Here is our target, a sequence from the GTP-binding protein Era of Hyphomicrobiales: MARLTSDFWVSAYLRQAAHDGLVAVLRRRGASEAGAIFVKLDRLDGTAALYGPAPQSLADDEGNRRFQLILDADPGSIEERVARERRFDSDLWLVEIENRQGDPRLDLVEA

And here is the helical minibinder we start from, 89 residues long: SEIFRLLEEVAEKFGDHPNAKEIKELVERLERGEGDDPNDLIQEIIPLLYQLLREIKDDEDYAYWKNLAEALTEYLKRRLREKRARKAQ

The two are predicted to dock like this:
Amino acid sequence: MARLTSDFWVSAYLRQAAHDGLVAVLRRRGASEAGAIFVKLDRLDGTAALYGPAPQSLADDEGNRRFQLILDADPGSIEERVARERRFDSDLWLVEIENRQGDPRLDLVEA
Amino acid sequence: SEIFRLLEEVAEKFGDHPNAKEIKELVERLERGEGDDPNDLIQEIIPLLYQLLREIKDDEDYAYWKNLAEALTEYLKRRLREKRARKAQ
């Protein structure tokens, strides 16, 4: 299966989150075709996590986007890390999702 | 609402910026209410506002506009929670 554009992937992610009863919002729009996608998970208990693209060598054979944990910390530290990522990649997407159970609803690579 | 008035204010202050022009149009559509889902329009405004903030970091009221973007994001989250709660009943 061909890889979805970043625009379409983000749109589908937001719709799926809403269908699942989760709150998710888009904070930053990136490059439509292939902008890197970052997801901030807010656990609503003072902790958060930031996920970003997994290395290309870890993408699955069907071209699905896989994510890796970048940082698990307080929300302020996550915001500082996002700001750092933006300085190096002005085309990135930023999505926020809330989940008390800590599930970012992402296809994660194993650590 | 107060958030929409503030969005008009920032859009007027930076009215030459393409994002500010688009924000103004989206707020006007929100206020008209016809045929549009308000949550979708609010969702479109959020990334435009954050992108504008990047380009006005030297503005004397920058912290105020950053607070507006944060408030708008929380506003949308609250609206989505309310919509979900109504459907669950």

The site on the target centres on a strand running from V23 through A24, V25, L26 and R27 to R28, hydrophobic at one end and positively charged at the other. Loop residues G21, L22 and R29 flank it. Two acidic strand residues, E96 and E98, also belong to the site, and helices contribute L14, A18 and R86.

Every structure and verdict here comes from prediction, with no affinity ever measured. We compare each mutant with the working design, meaning the best one so far.

We begin in the binder's third helix with Q43V. Swapped into the starting design, it is predicted to impair binding. Neither the glutamine version nor the valine version can be placed reliably on the target, so we have no contacts to explain the difference. We keep Q43.

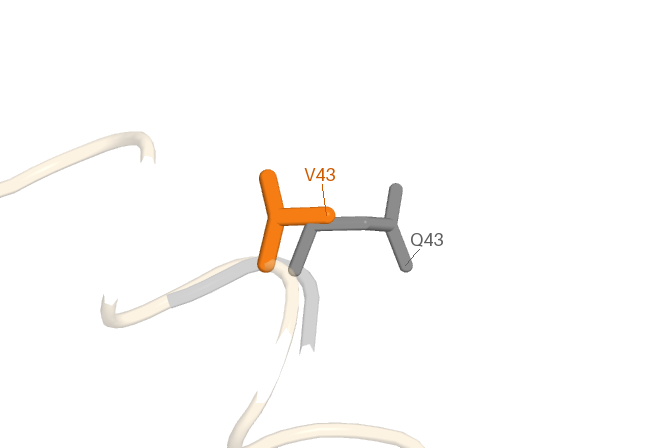
The Q43V swap, with the old binder overlaid on the new pose, the old side chain in gray and the new in orange; target residues are blue in these close-ups, though none is near enough to appear here. In every panel, a dashed line is a polar contact in that particular model; some don't hold up in repeat predictions, and the text doesn't count them.

Q51E, farther along the same helix, leaves us with a stronger predicted binder. Where the starting design has no settled position, this mutant docks with E51 in a salt bridge to the target's R28. A neutral amide has become a carboxylate, and the likely benefit is a negative charge facing the basic end of the site. This becomes the working design.

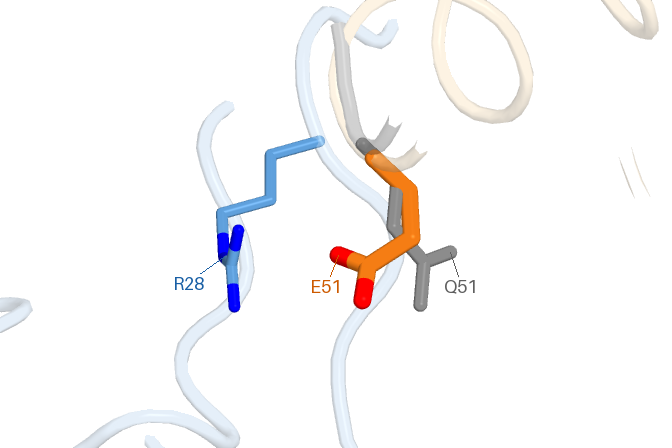
The Q51E swap beside the target's R28.

If R81P is introduced into the binder's fourth helix, binding is expected to weaken sharply. R81 rests against the target's V23 and forms a salt bridge with its E98, whereas the proline mutant has no dependable placement at all. Proline removes that long side chain, and it also lacks the backbone NH that a helix uses for hydrogen bonding, so it may distort the helix itself. R81 stays.

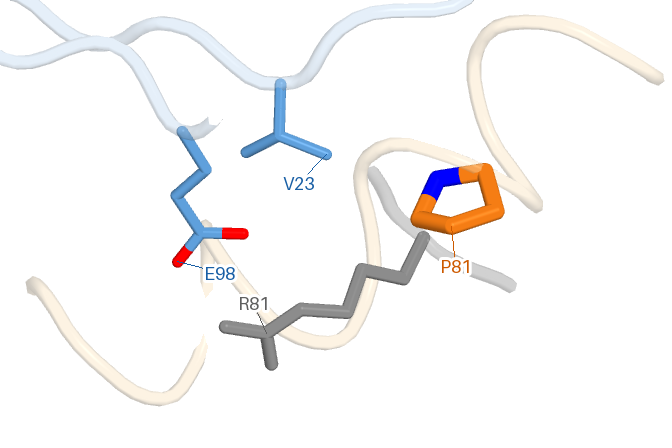
The R81P mutant overlaid on the earlier design's pose, with the target's V23 and E98.

Next door, the L80H mutant's modelled grip on the target is looser than before. Leucine makes a hydrophobic contact with the target's V23, and with histidine the docking becomes uncertain. A polar ring is presumably a poorer partner for valine's methyl groups, and we keep the leucine.

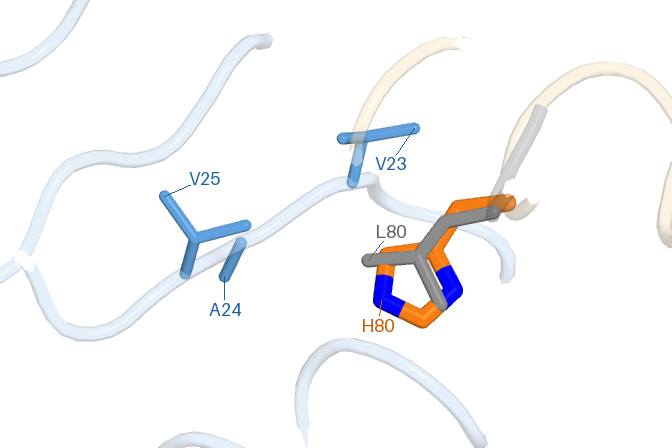
The L80H swap near the target's V23, A24 and V25.

Now back to the third helix. In the presence of R54E, predicted binding appears greatly enhanced. The binder's R54 lies against the target's R86 and close to its R28, which puts a positive charge beside two others. Glutamate keeps the contact with R86 and makes it a salt bridge. The binder's E51 loses its own bridge to R28 along the way, but relief from the repulsion seems to outweigh that easily. The working design now carries Q51E and R54E.

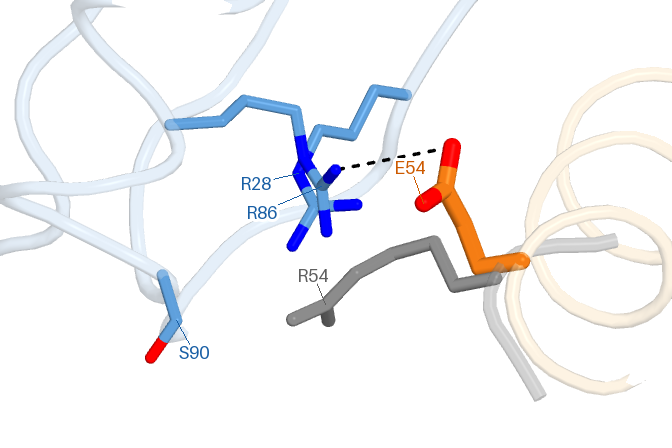
The R54E swap with the target's R28, R86 and S90.

Put into the working design, the K77Y swap severely impairs computed binding. This fourth-helix lysine does two jobs: its hydrocarbon stem lies across the target's V23 and V25, and its charged tip pairs with the target's E96. Tyrosine cannot supply that charge, which may be the trouble, although the mutant's position is too uncertain for us to read its contacts. We hold on to K77.

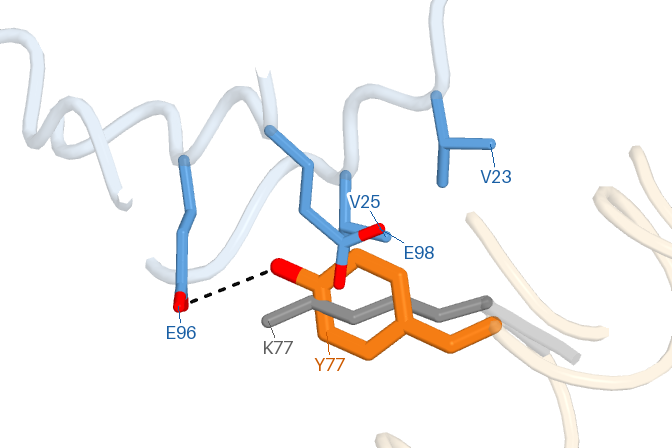
The K77Y swap among the target's V23, V25, E96 and E98.

Y50K, in the third helix, makes for a much weaker predicted binder. The tyrosine leans on the target's R27, and an aromatic ring is generally a good surface for arginine's flat guanidinium group. With lysine, no trustworthy arrangement of the complex emerges. We have both removed the ring and added a positive charge near an arginine, and either could hurt.

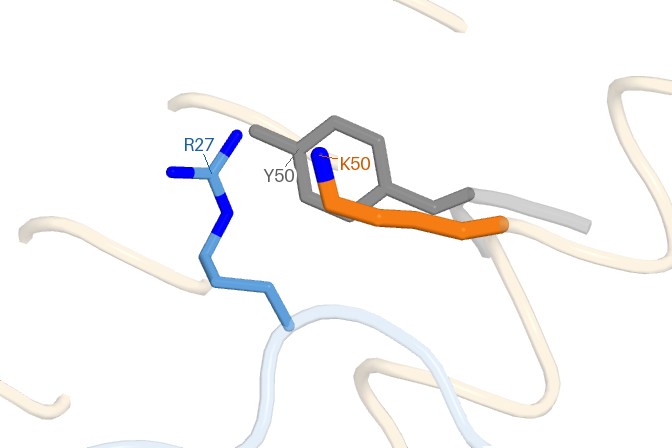
The Y50K swap next to the target's R27.

If we introduce Y50R instead, binding is again expected to weaken a great deal. This time we can read the contacts: R50 still touches the target's R27, but it brings like charges close together. Merely reaching R27 is apparently not enough, and the working design is unchanged.

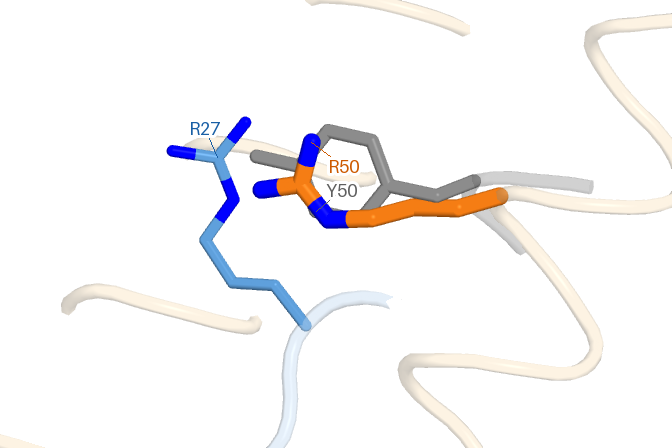
The Y50R swap next to the target's R27.

The Y50H mutant's predicted grip is also looser than the working design's. Histidine keeps the contact with the target's R27 and adds a hydrogen bond to its backbone. Elsewhere, the binder's I46 gains contact with that same arginine, and its R81 with the target's V23. Those gains do not explain a loss. Still, histidine costs less than lysine or arginine, which suggests that this position prefers a sizeable aromatic ring without a positive charge. We stay with tyrosine.

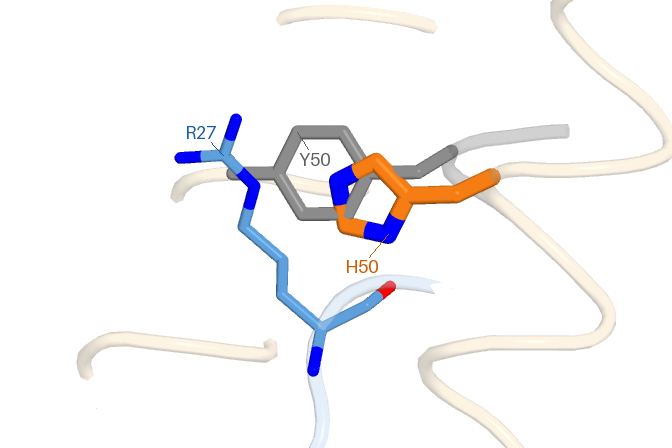
The Y50H swap next to the target's R27.

With R84N present, toward the end of the fourth helix, modelled binding appears much enhanced. The arginine touches the target's G21 and hydrogen-bonds to its backbone. Asparagine does both and also bonds to the backbone of the target's L22. A short amide can both donate and accept hydrogen bonds, and it has less flexibility to lose than arginine, so it plausibly suits this loop better. R84N joins Q51E and R54E in the working design.

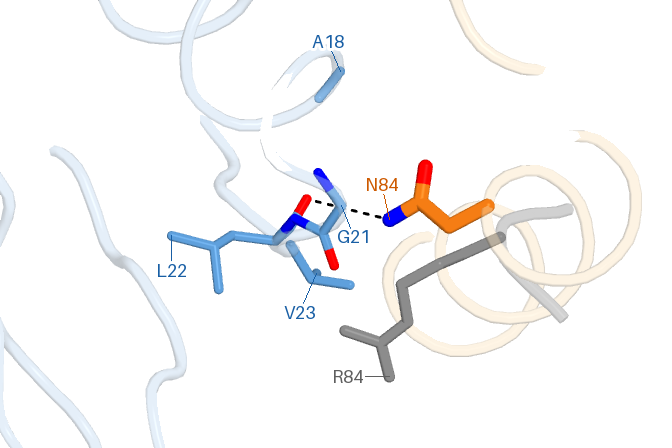
The R84N swap with the target's A18, G21, L22 and V23.

Swapped into that design, P47F is predicted to impair binding badly. The compact proline in the third helix nestles against the target's R28, while the phenylalanine mutant finds no clear seat on the target. Perhaps there is too little room for the larger ring. Proline is often unwelcome in a helix, but we retain this one.

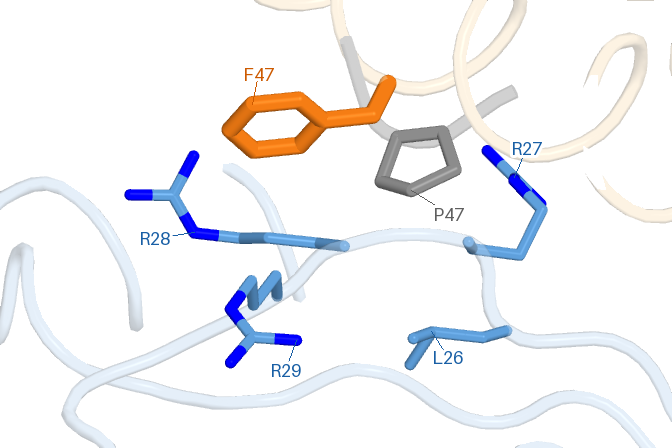
The P47F swap alongside the target's L26, R27, R28 and R29.

K77W leaves the binder far weaker in the prediction. In the current working design, K77 covers the target's V23 and V25 and forms salt bridges with both its E96 and its E98. With tryptophan, the binder can no longer be placed with any assurance. As with tyrosine, a bulky neutral ring seems a poor substitute for a flexible chain with a positive tip, and we set the mutant aside.

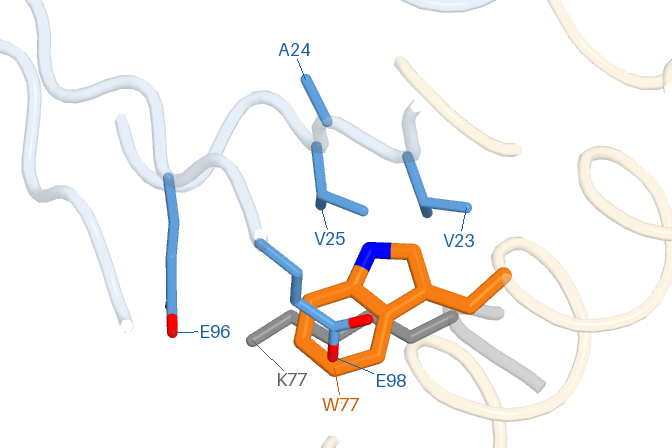
The K77W swap with the target's V23, A24, V25, E96 and E98.

If I46Y goes into the third helix, binding is expected to fall steeply. Isoleucine only grazes the target's L26 and R27, while tyrosine presses on its V25 and R27. Other contacts shift too. The binder's Q43 picks up the target's L14 and a hydrogen bond to the backbone of A24, and the binder's N84 reaches the target's A18. Meanwhile the binder's Q43, P47 and L76 lose their close fit against the target's L26, R28 and V25, respectively. The larger ring probably wins its contacts by nudging the rest of the interface out of place. I46 remains.

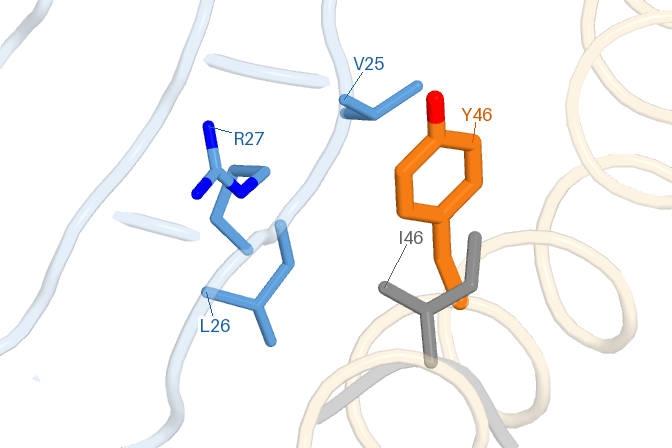
The I46Y swap beside the target's V25, L26 and R27.

We return to K77Y, now with N84 in the background, and the mutant's computed grip is much looser than the working design's. Here the tyrosine contacts the target's V25, E96 and E98 and hydrogen-bonds to E96, but lysine's salt bridges and its contact with V23 are gone. The binder's Q43 gains a hydrogen bond to the target's A24 backbone, and its I46 meets V25. In exchange, Q43 comes away from the target's V25 and L26, and the binder's L76 from V25. A neutral hydrogen bond seems unable to replace the charge pairing, so lysine stays.

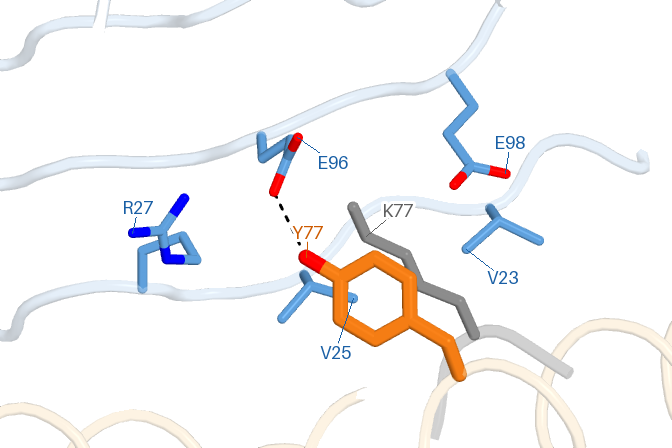
The K77Y swap with the target's V23, V25, R27, E96 and E98.

In the presence of L76V, in the fourth helix, predicted binding appears greatly diminished. Leucine sits snugly against the target's V25, and valine, one carbon shorter, scarcely reaches it. The binder's Q43 also loses both its contact with the target's L26 and its hydrogen bond to that backbone. Both side chains are hydrophobic, so reach is the likely issue, perhaps along with valine's lower preference for helices. We keep L76.

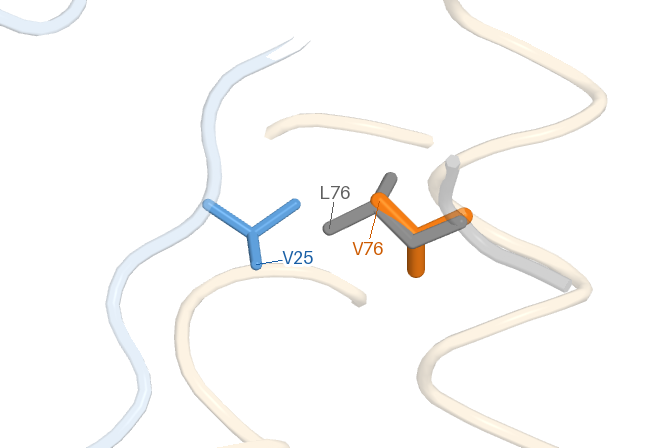
The L76V swap opposite the target's V25.

Made in the working design, the R81L swap does not appreciably alter predicted binding. Leucine preserves the contact with the target's V23 and gives up the salt bridge to its E98, while the binder's K77 settles against that glutamate. Set beside the proline result, this suggests that an intact helix and a nonpolar contact matter more here than the charge. With nothing gained, R81 stays.

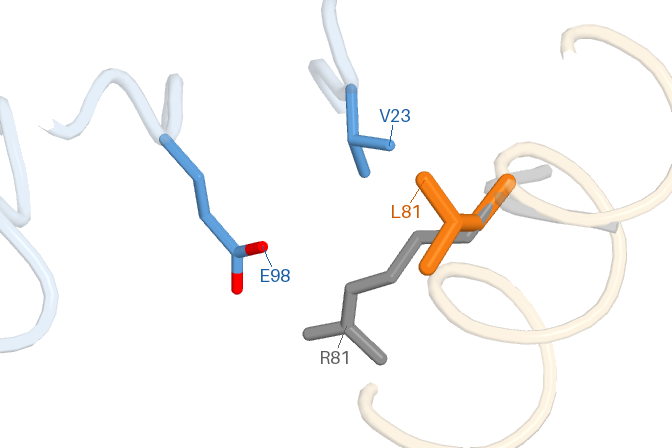
The R81L swap with the target's V23 and E98.

E54W leaves us with an about equally good binder, by prediction. The glutamate by now forms salt bridges with the target's R28 and R86. Tryptophan gives up both and lies against the target's R86 and R87, while the binder's E51 takes over the bridges to R28 and R86. That compensation may explain the tie, and it suggests that position 54 need not be acidic if another acid can step in. We keep E54.

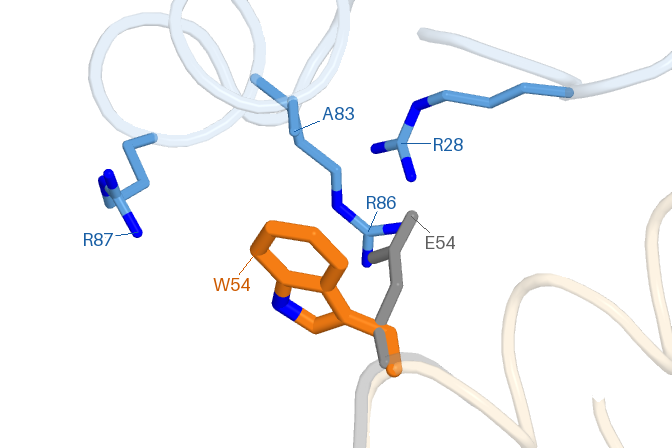
The E54W swap among the target's R28, A83, R86 and R87.

So the best design overall carries Q51E, R54E and R84N. It ranks far above the start, and its interface is predicted with confidence. Here is its sequence: SEIFRLLEEVAEKFGDHPNAKEIKELVERLERGEGDDPNDLIQEIIPLLYELLEEIKDDEDYAYWKNLAEALTEYLKRRLREKNARKAQ

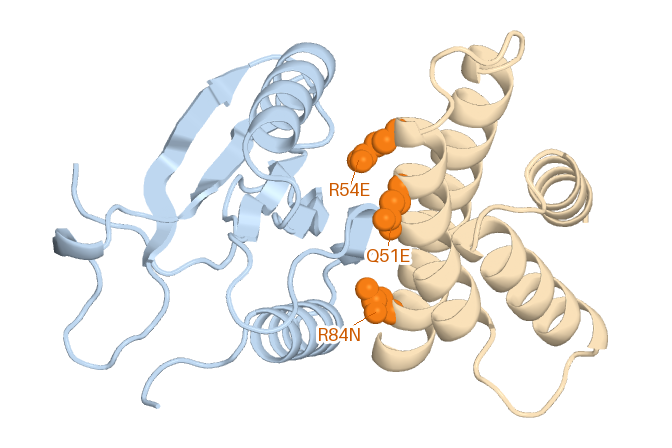
The whole final complex, with the target in pale blue, the binder in pale orange, and the side chains changed by Q51E, R54E and R84N as orange spheres.

What, then, does this target want from a binder? Over the target's V23 and V25, the predictions favor aliphatic side chains with enough reach: leucines at binder positions 76 and 80, and the stem of K77, whose tip pairs with the target's E96 and E98. Position 81 accepts arginine or leucine. For hydrogen bonds to the target's backbone they favor amides, with the binder's Q43 at L26 and its N84 at G21 and L22. Toward the target's R27, R28 and R86, they favor an aromatic Y50, a compact P47, and acids at 51 and 54, with tryptophan an equal option at 54 when E51 is present.

The predictions argue against positive charge at binder positions 50 and 54, bulky rings at 46, 47 and 77, valine at 43 or 76, histidine at 80, and proline at 81. They favor matching charge and size along this strand over simply adding contacts.